# A nanobody interface on a Trm112 family protein

A lysine on a helix marks this site on a Trm112 family protein from Pirellulaceae, a positive charge among leucines, alanines and acidic loops.

Target sequence: MIDEKLLKWVRCPITGQNLHPADDSLLTALNEKISAGDLRDRSDQLVGESLQGGLVSENAEYLYPVRGGIPSLVADAAIELGD

Starting nanobody: DVQLQASGGGSVQAGGSLRLSCVASQNIFSLYLMGWYRQVPGSQRERVALILGGYKRLAGSVEGRFTISRDNAKNSIYLQMNNLKPEDSAVYYCRARSRRTYWGQGTQVTVSS

Predicted starting complex, target first:
């Protein structure tokens, strides 16, 4: 689980927007896609490991995986939600 | 390959309701990132609603007035629009995304004061 105080210091690497923790319904939906082998990141690589958390941009355009409390804050690791 | 057909637009007076439907061809599952967008001439399309599995999100300007839903048996998503305002007038588009993005044809919503 990421410390909310650290969220003040991180921004979406694509849009510059603030990031917020993903809620459980979004994580559940994305993990269903992962289980079905149907989720890819921006580098077109299959996301094979379930998400323990995620950081979502303000407009819900991108989600960044969080695993072991460590976010993958790079453009290539983003999961596109709305673009 | 997914084809989307949106319907349900029309003219209503302010305070009225409309229900938009978007029917997909085959292979729409709960795993597609589905949504409704709208566009006023001269502006960019803006997202009105998003649905992915059990996750739903409405734009702040329509929250409390619009509801998005899905019927997987009918390969359809819906946008229930209540308490419509003149500023809701726009062409509404449905969208589906997996690896590719698919857009439906727009359906016009016109709300008169």
């Amino acid at each position: 689980m990421i410390d909310e105080k650290l969220l003040k210091w991180v921004r979406c690497p694509i849009t510059g927007q603030n990031l917020h923790p993903a809620d459980d319904s979004l994580l559940t939906a994305l993990n269903e896609k992962i289980s079905a082998g149907d989720l890819r990141d921006r580098s077109d690589q299959l996301v094979g490991e379930s998400l323990q958390g995620g950081l979502v941009s303000e407009n819900a355009e991108y989600l960044y995986p969080v695993r072991g409390g460590i976010p993958s804050l790079v453009a290539d690791a983003a999961i596109e939600l709305g673009d | 390959d997914v084809q989307l057909q949106a319907s349900g637009g029309g003219s209503v007076q302010a305070g009225g309701s409309l229900r938009l439907s978007c029917v997909a061809s085959q292979n729409i599952f709960s795993l597609y990132l589905m949504g409704w967008y709208r566009q006023v001439p001269g502006s960019q399309r803006e997202r009105v609603a998003l649905i992915l599995g059990g996750y739903k999100r409405l734009a702040g300007s329509v929250e409390g007035r619009f509801t998005i839903s899905r019927d997987n048996a009918k390969n359809s998503i819906y946008l229930q629009m209540n308490n419509l305002k003149p500023e809701d007038s726009a062409v509404y588009y449905c969208r589906a995304r997996s690896r590719r993005t698919y857009w439906g044809q727009g359906t016009q919503v016109t709300v008169s004061s």

Numbering is sequential along each chain, without an antibody scheme. All structures and binding effects here are computed and await experimental confirmation.

## The helix and its flanking loops

L31K/L50M/R95Y on the binder: predicted binding falls relative to the start. Originally, binder L31 rests against target E32 and K33, L50 grazes target L81, and R95 hydrogen-bonds to the target's G82 backbone. The variant has no reliable pose, leaving the cause unresolved.

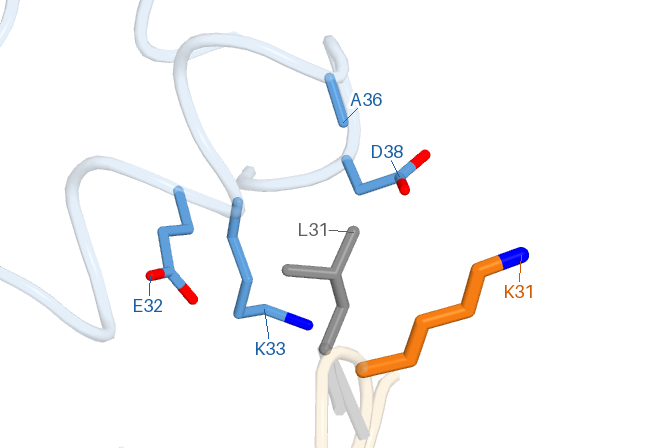
L31K near target E32 and K33, with the old side chain gray, the new orange and target residues blue. Dashes in these pictures mark polar contacts in a single prediction; only those that persist from model to model count as bonds in the text.

For Y55W/R57H, the computed verdict is a large gain, making this the working design. In CDR2, W55 keeps the tyrosine's contacts with target S25 and L26 and trades D23 for A60. H57 stays against target A60 but loses arginine's hydrogen bond to the E58 backbone. The broader indole may bridge helix and loop better, though neither mutation is tested alone.

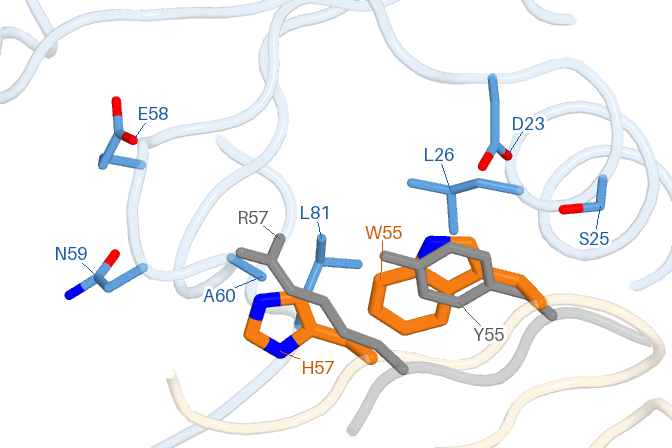
Y55W/R57H among target S25, L26, E58 and A60.

For the H57M/R99Y variant, predicted affinity declines sharply. M57 still meets target A60, while Y99 removes a like-charge pairing with target R40 and adds contact with D38. These seemingly harmless changes do not explain the loss.

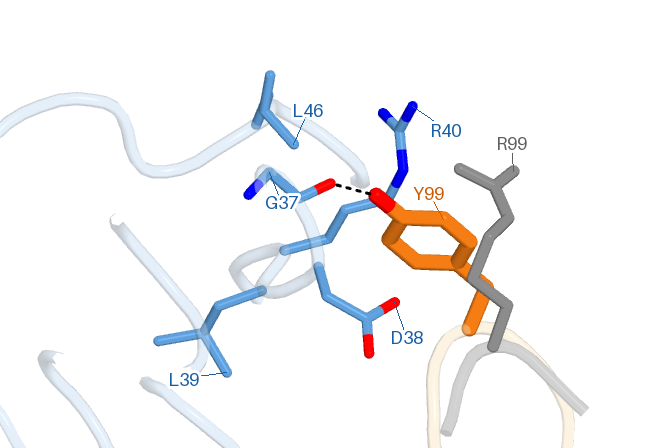
R99Y beside target D38 and R40.

## CDR1 and CDR2 along the helix

With L50T/L52Y, the nanobody is expected to bind far more weakly than the working design. Binder L52 ordinarily nestles against target A29, L30 and K33, where tyrosine may be too bulky. No dependable pose is available to check this.

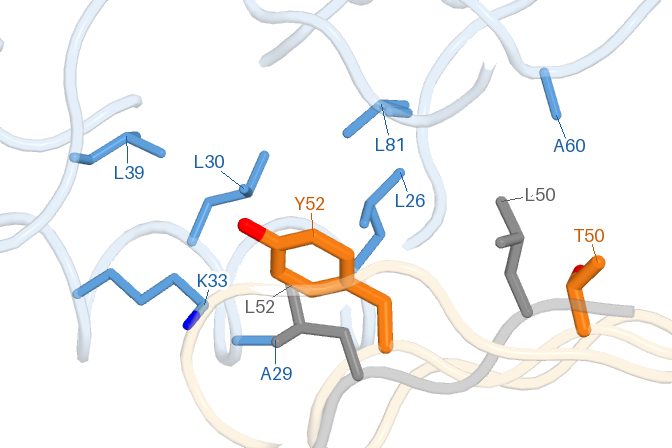
L50T/L52Y near target A29, L30, K33 and L81.

L52D/G54K/S98G sends predicted binding steeply down, and the variant cannot be placed with confidence. Aspartate would bring charge into the leucine's largely nonpolar seat. Binder G54 also lies close to target S25, and S98 to target K33 and D38, so any of the mutations could contribute.

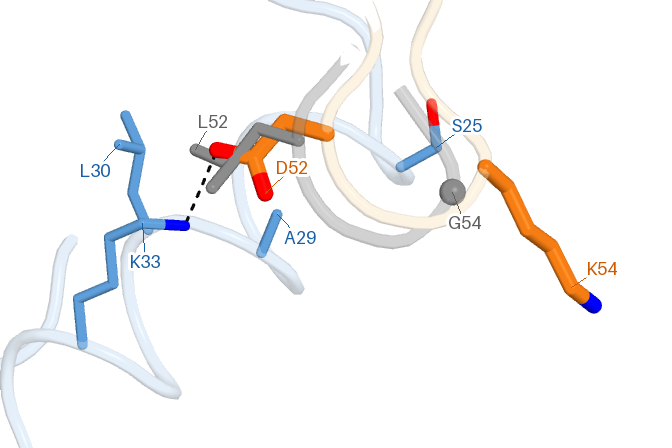
L52D/G54K near target S25, A29, L30 and K33.

The modelled verdict on L31F/G53F/S98N is a large loss, with no trustworthy pose. In the working design, L31 contacts target K33 and A36, and G53 skims target A29. A ring replacing that glycine could crowd the helix or strain CDR2.

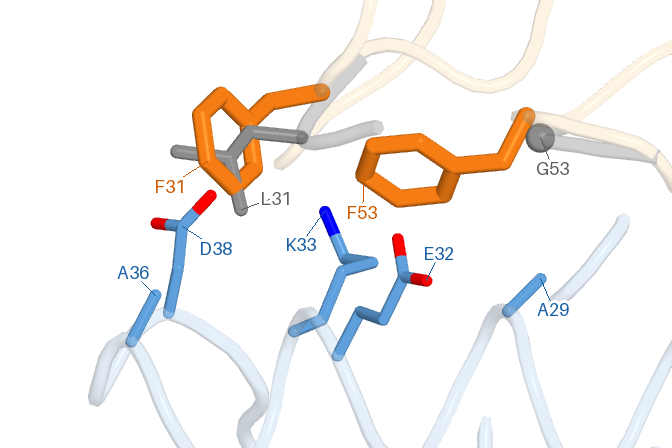
L31F/G53F near target A29, E32, K33 and A36.

For Y32F/L33D/L52I, predicted affinity improves, and all three mutations carry forward. Binder D33 exchanges leucine's contact with target L81 for a salt bridge to target K33. I52 shifts from target A29, L30 and K33 to L26 and L81, plausibly a better hydrophobic match. Binder L50 also settles against L81, and W55 gains a hydrogen bond to target D23. F32, like the tyrosine before it, makes no steady contact.

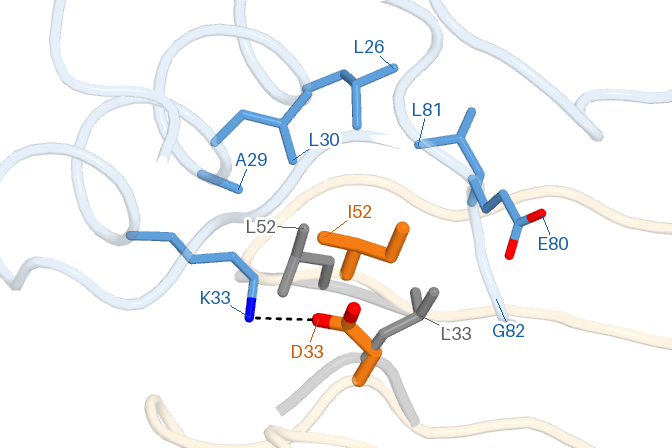
L33D/L52I among target L26, K33 and L81.

With F29S/T101V, the binder is predicted to hold about as strongly as the working design, which is retained. Neither position engages the target steadily, before or after. The binder's D33 salt bridge and W55 hydrogen bond disappear while F32 gains contact with target K33 and L39, suggesting that those polar bonds are replaceable.

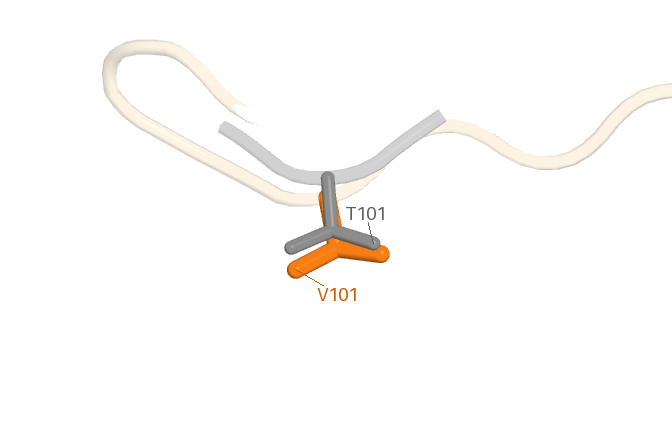
T101V, with no target residue near enough to draw.

L50N/I52F/W55L on the binder: computed binding drops far below the working design, and the pose is uncertain. The original side chains together cover target L26, L81 and their neighbours. Changing polarity, shape and ring area at once probably disrupts that cluster.

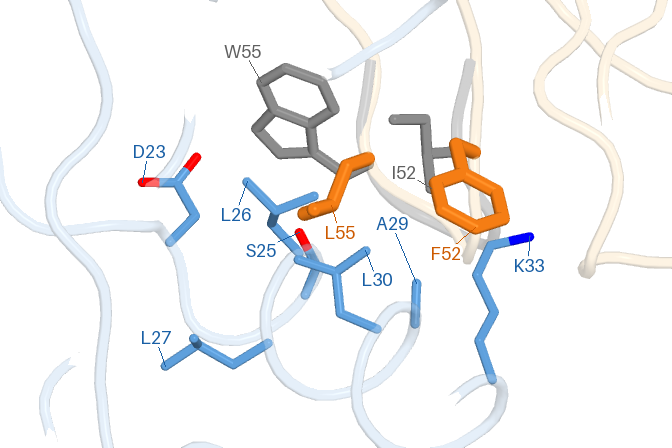
I52F/W55L laid onto the earlier design's pose, near target D23, L26 and A29.

For I52L/G53S, the predicted verdict is a loss. S53 gains contact with target A29 and a hydrogen bond to E32, but L52 leaves target L26 and L81 and only brushes A29 and L30. Binder W55 also loses target D23. The new polar bond apparently fails to repay the lost packing.

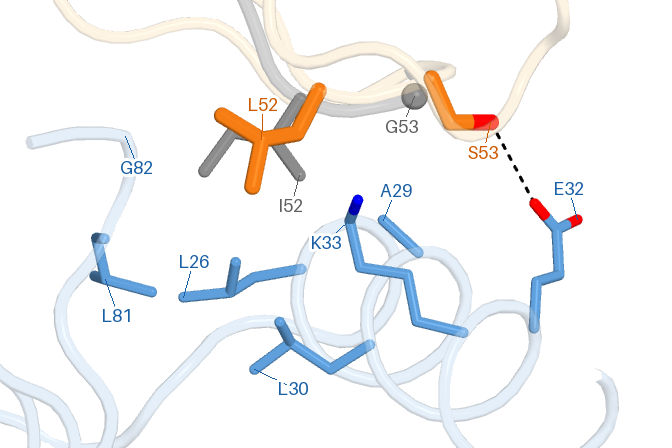
I52L/G53S among target L26, A29, E32 and L81.

## The acidic rim and the leucine patch

For the G54D/S98K/R100T variant, modelled affinity improves, and it becomes the working design. In CDR3, K98 forms a salt bridge with target D38 where serine had no stable partner. Position 54 still only grazes target S25, and position 100 remains unengaged. The charge pair is the likeliest explanation, although no variant isolates it.

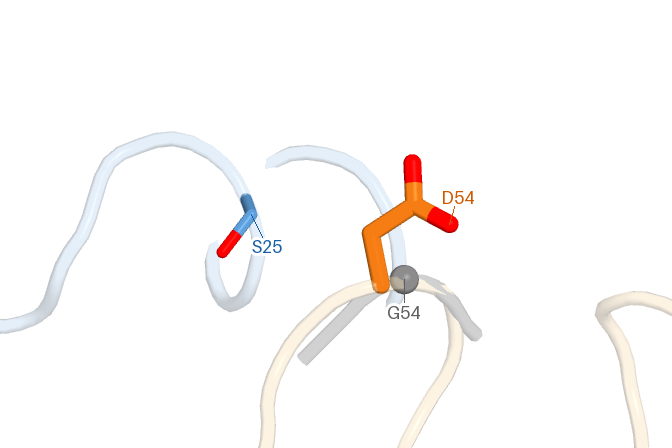
G54D beside target S25.

With F32W/W55I/H57V, the nanobody is expected to bind far more weakly, and no reliable pose emerges. Binder W55 and H57 together cover target D23, S25, L26 and A60, a surface that short, branched side chains probably cannot span. The larger W32, at a position near target K33, may also interfere.

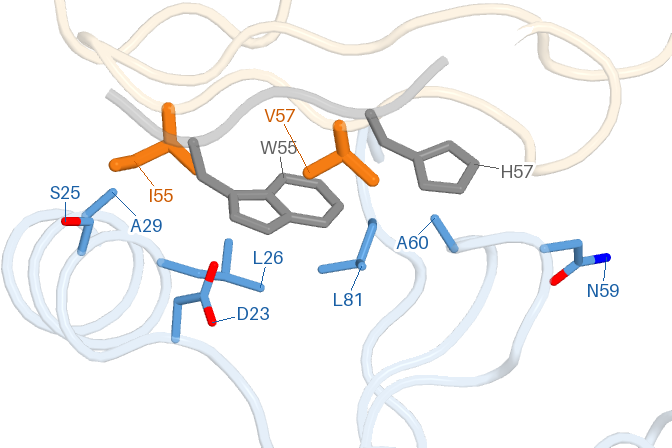
W55I/H57V near target D23, S25, L26 and A60.

I52T/H57T takes predicted binding down. T57 preserves contact with target A60, whereas T52 gives up target L26 and L81 for A29. Threonine branches like isoleucine but may be too small and polar to join the two leucines.

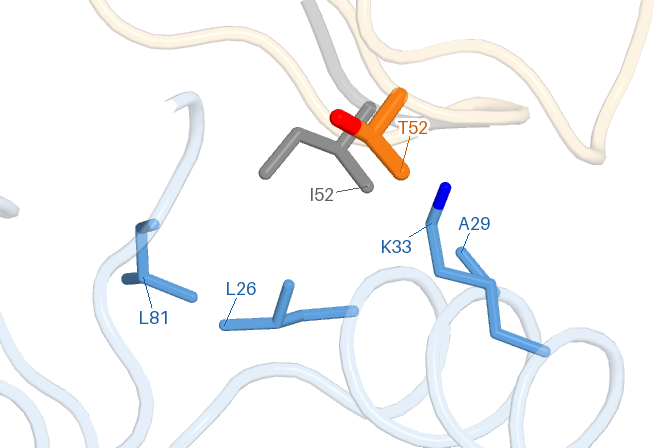
I52T among target L26, A29 and L81.

## The C-terminal tail and the adjoining helix

The computed verdict on L31F/L50Y/R95L is neutral, so the working design stands. F31 loosens contact with target K33, and L95 loses the salt bridge to target D83. Meanwhile Y50 covers target G82 as well as L81, and binder R97 gains a salt bridge to target E80, possibly compensating.

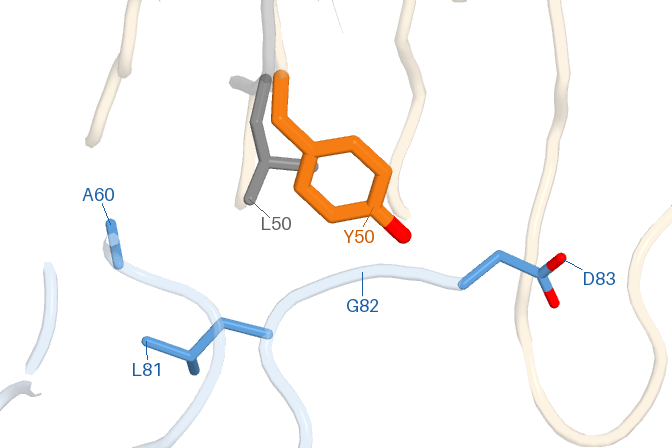
L50Y beside target L81, G82 and D83.

For K56T/T101V, predicted affinity holds steady, and neither mutation is kept. Binder position 56 has no lasting contact in either form, and V101 loses only a glancing touch on target D83. Both appear peripheral.

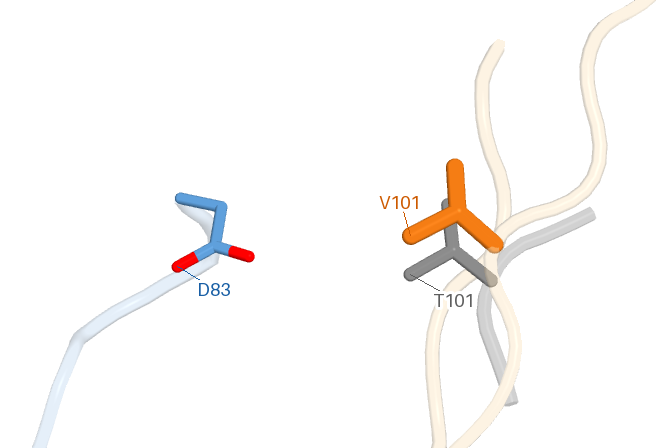
T101V near target D83.

With G53L/D54K/R97I, the binder is modelled to hold far more weakly. L53 presses on target A29 and E32, K54 loses a light touch on target S25, and I97 trades a hydrogen bond to the target's E80 backbone for contact with G82 and D83. Binder I52 loses target L26 and W55 loses target D23, so bulk at position 53 may displace CDR2.

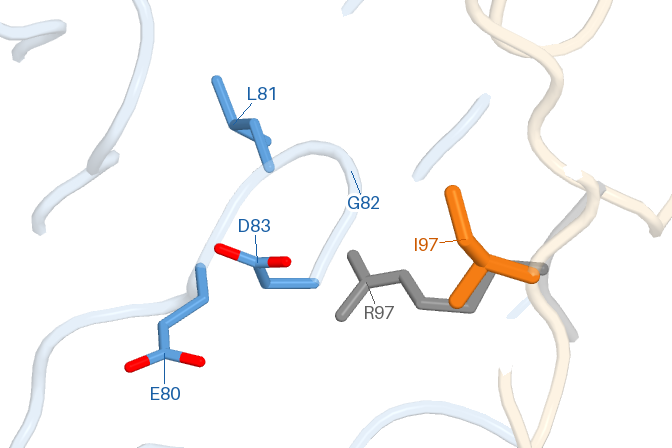
R97I beside target E80, G82 and D83.

D33N/W55Y/T101V leaves predicted binding flat and the working design unchanged. N33 replaces the salt bridge with hydrogen bonds to target K33 and the L81 backbone. Y55 retains target D23, S25 and L26 but not A60, and V101 makes no steady contact. A neutral polar residue and a smaller aromatic seem adequate in this combination.

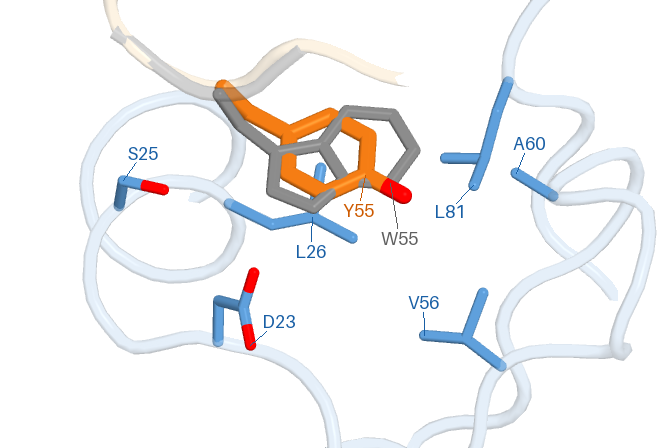
W55Y among target D23, S25, L26 and A60.

For I52E/R97N, the predicted verdict is a large loss, without a dependable pose. Glutamate would put charge against target L26 and L81, while asparagine may be too short to reach the target's E80 backbone as arginine does.

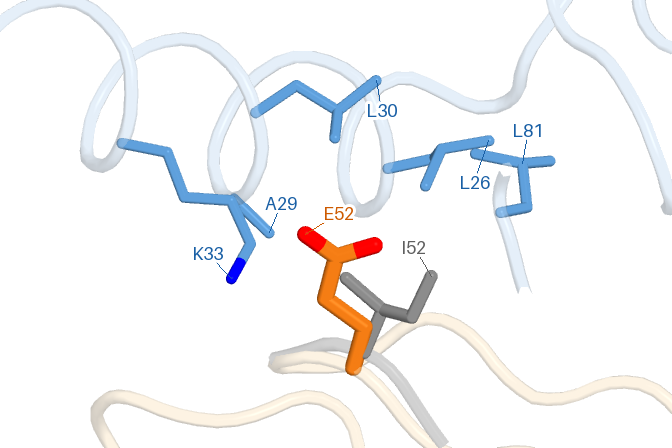
I52E laid onto the earlier design's pose, near target L26, K33 and L81.

## The whole interface

The best design carries Y32F/L33D/L52I/G54D/Y55W/R57H/S98K/R100T. It is predicted to bind far better than the start, with moderate confidence in the modelled interface.

Final sequence: DVQLQASGGGSVQAGGSLRLSCVASQNIFSLFDMGWYRQVPGSQRERVALIIGDWKHLAGSVEGRFTISRDNAKNSIYLQMNNLKPEDSAVYYCRARKRTTYWGQGTQVTVSS

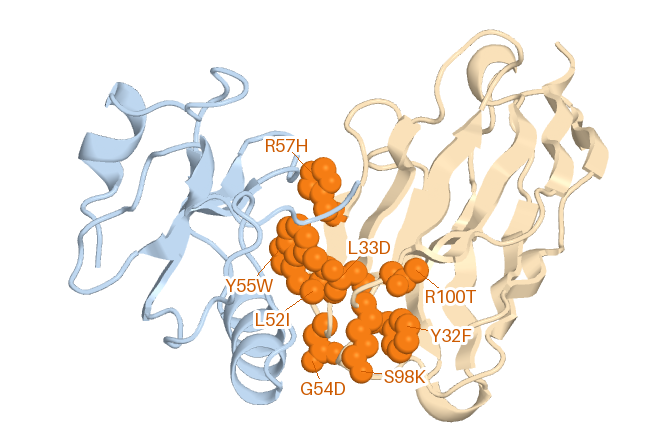
The final complex, with the target pale blue, the binder pale orange and side chains that differ from the start as orange spheres.

The predictions favor a hydrophobic CDR2 centre: isoleucine at binder position 52 against target L26 and L81, tryptophan or tyrosine at 55 over target D23, S25 and L26, and histidine at 57 beside target A60. Leucine or tyrosine at 50 can cover target L81.

Around that centre, they favor aspartate or asparagine at binder 33 facing target K33, lysine at 98 facing target D38, and arginine at 97 near target E80. Framework Y37 and R47 supply hydrogen bonds to the target backbone but remain untested.

Variants fare worse in the predictions when they put charged, polar or aromatic residues at binder 52, replace glycine at 53, put small polar residues at 50, or remove the rings at 55 and 57. Every variant combines mutations, so each of these preferences is an inference.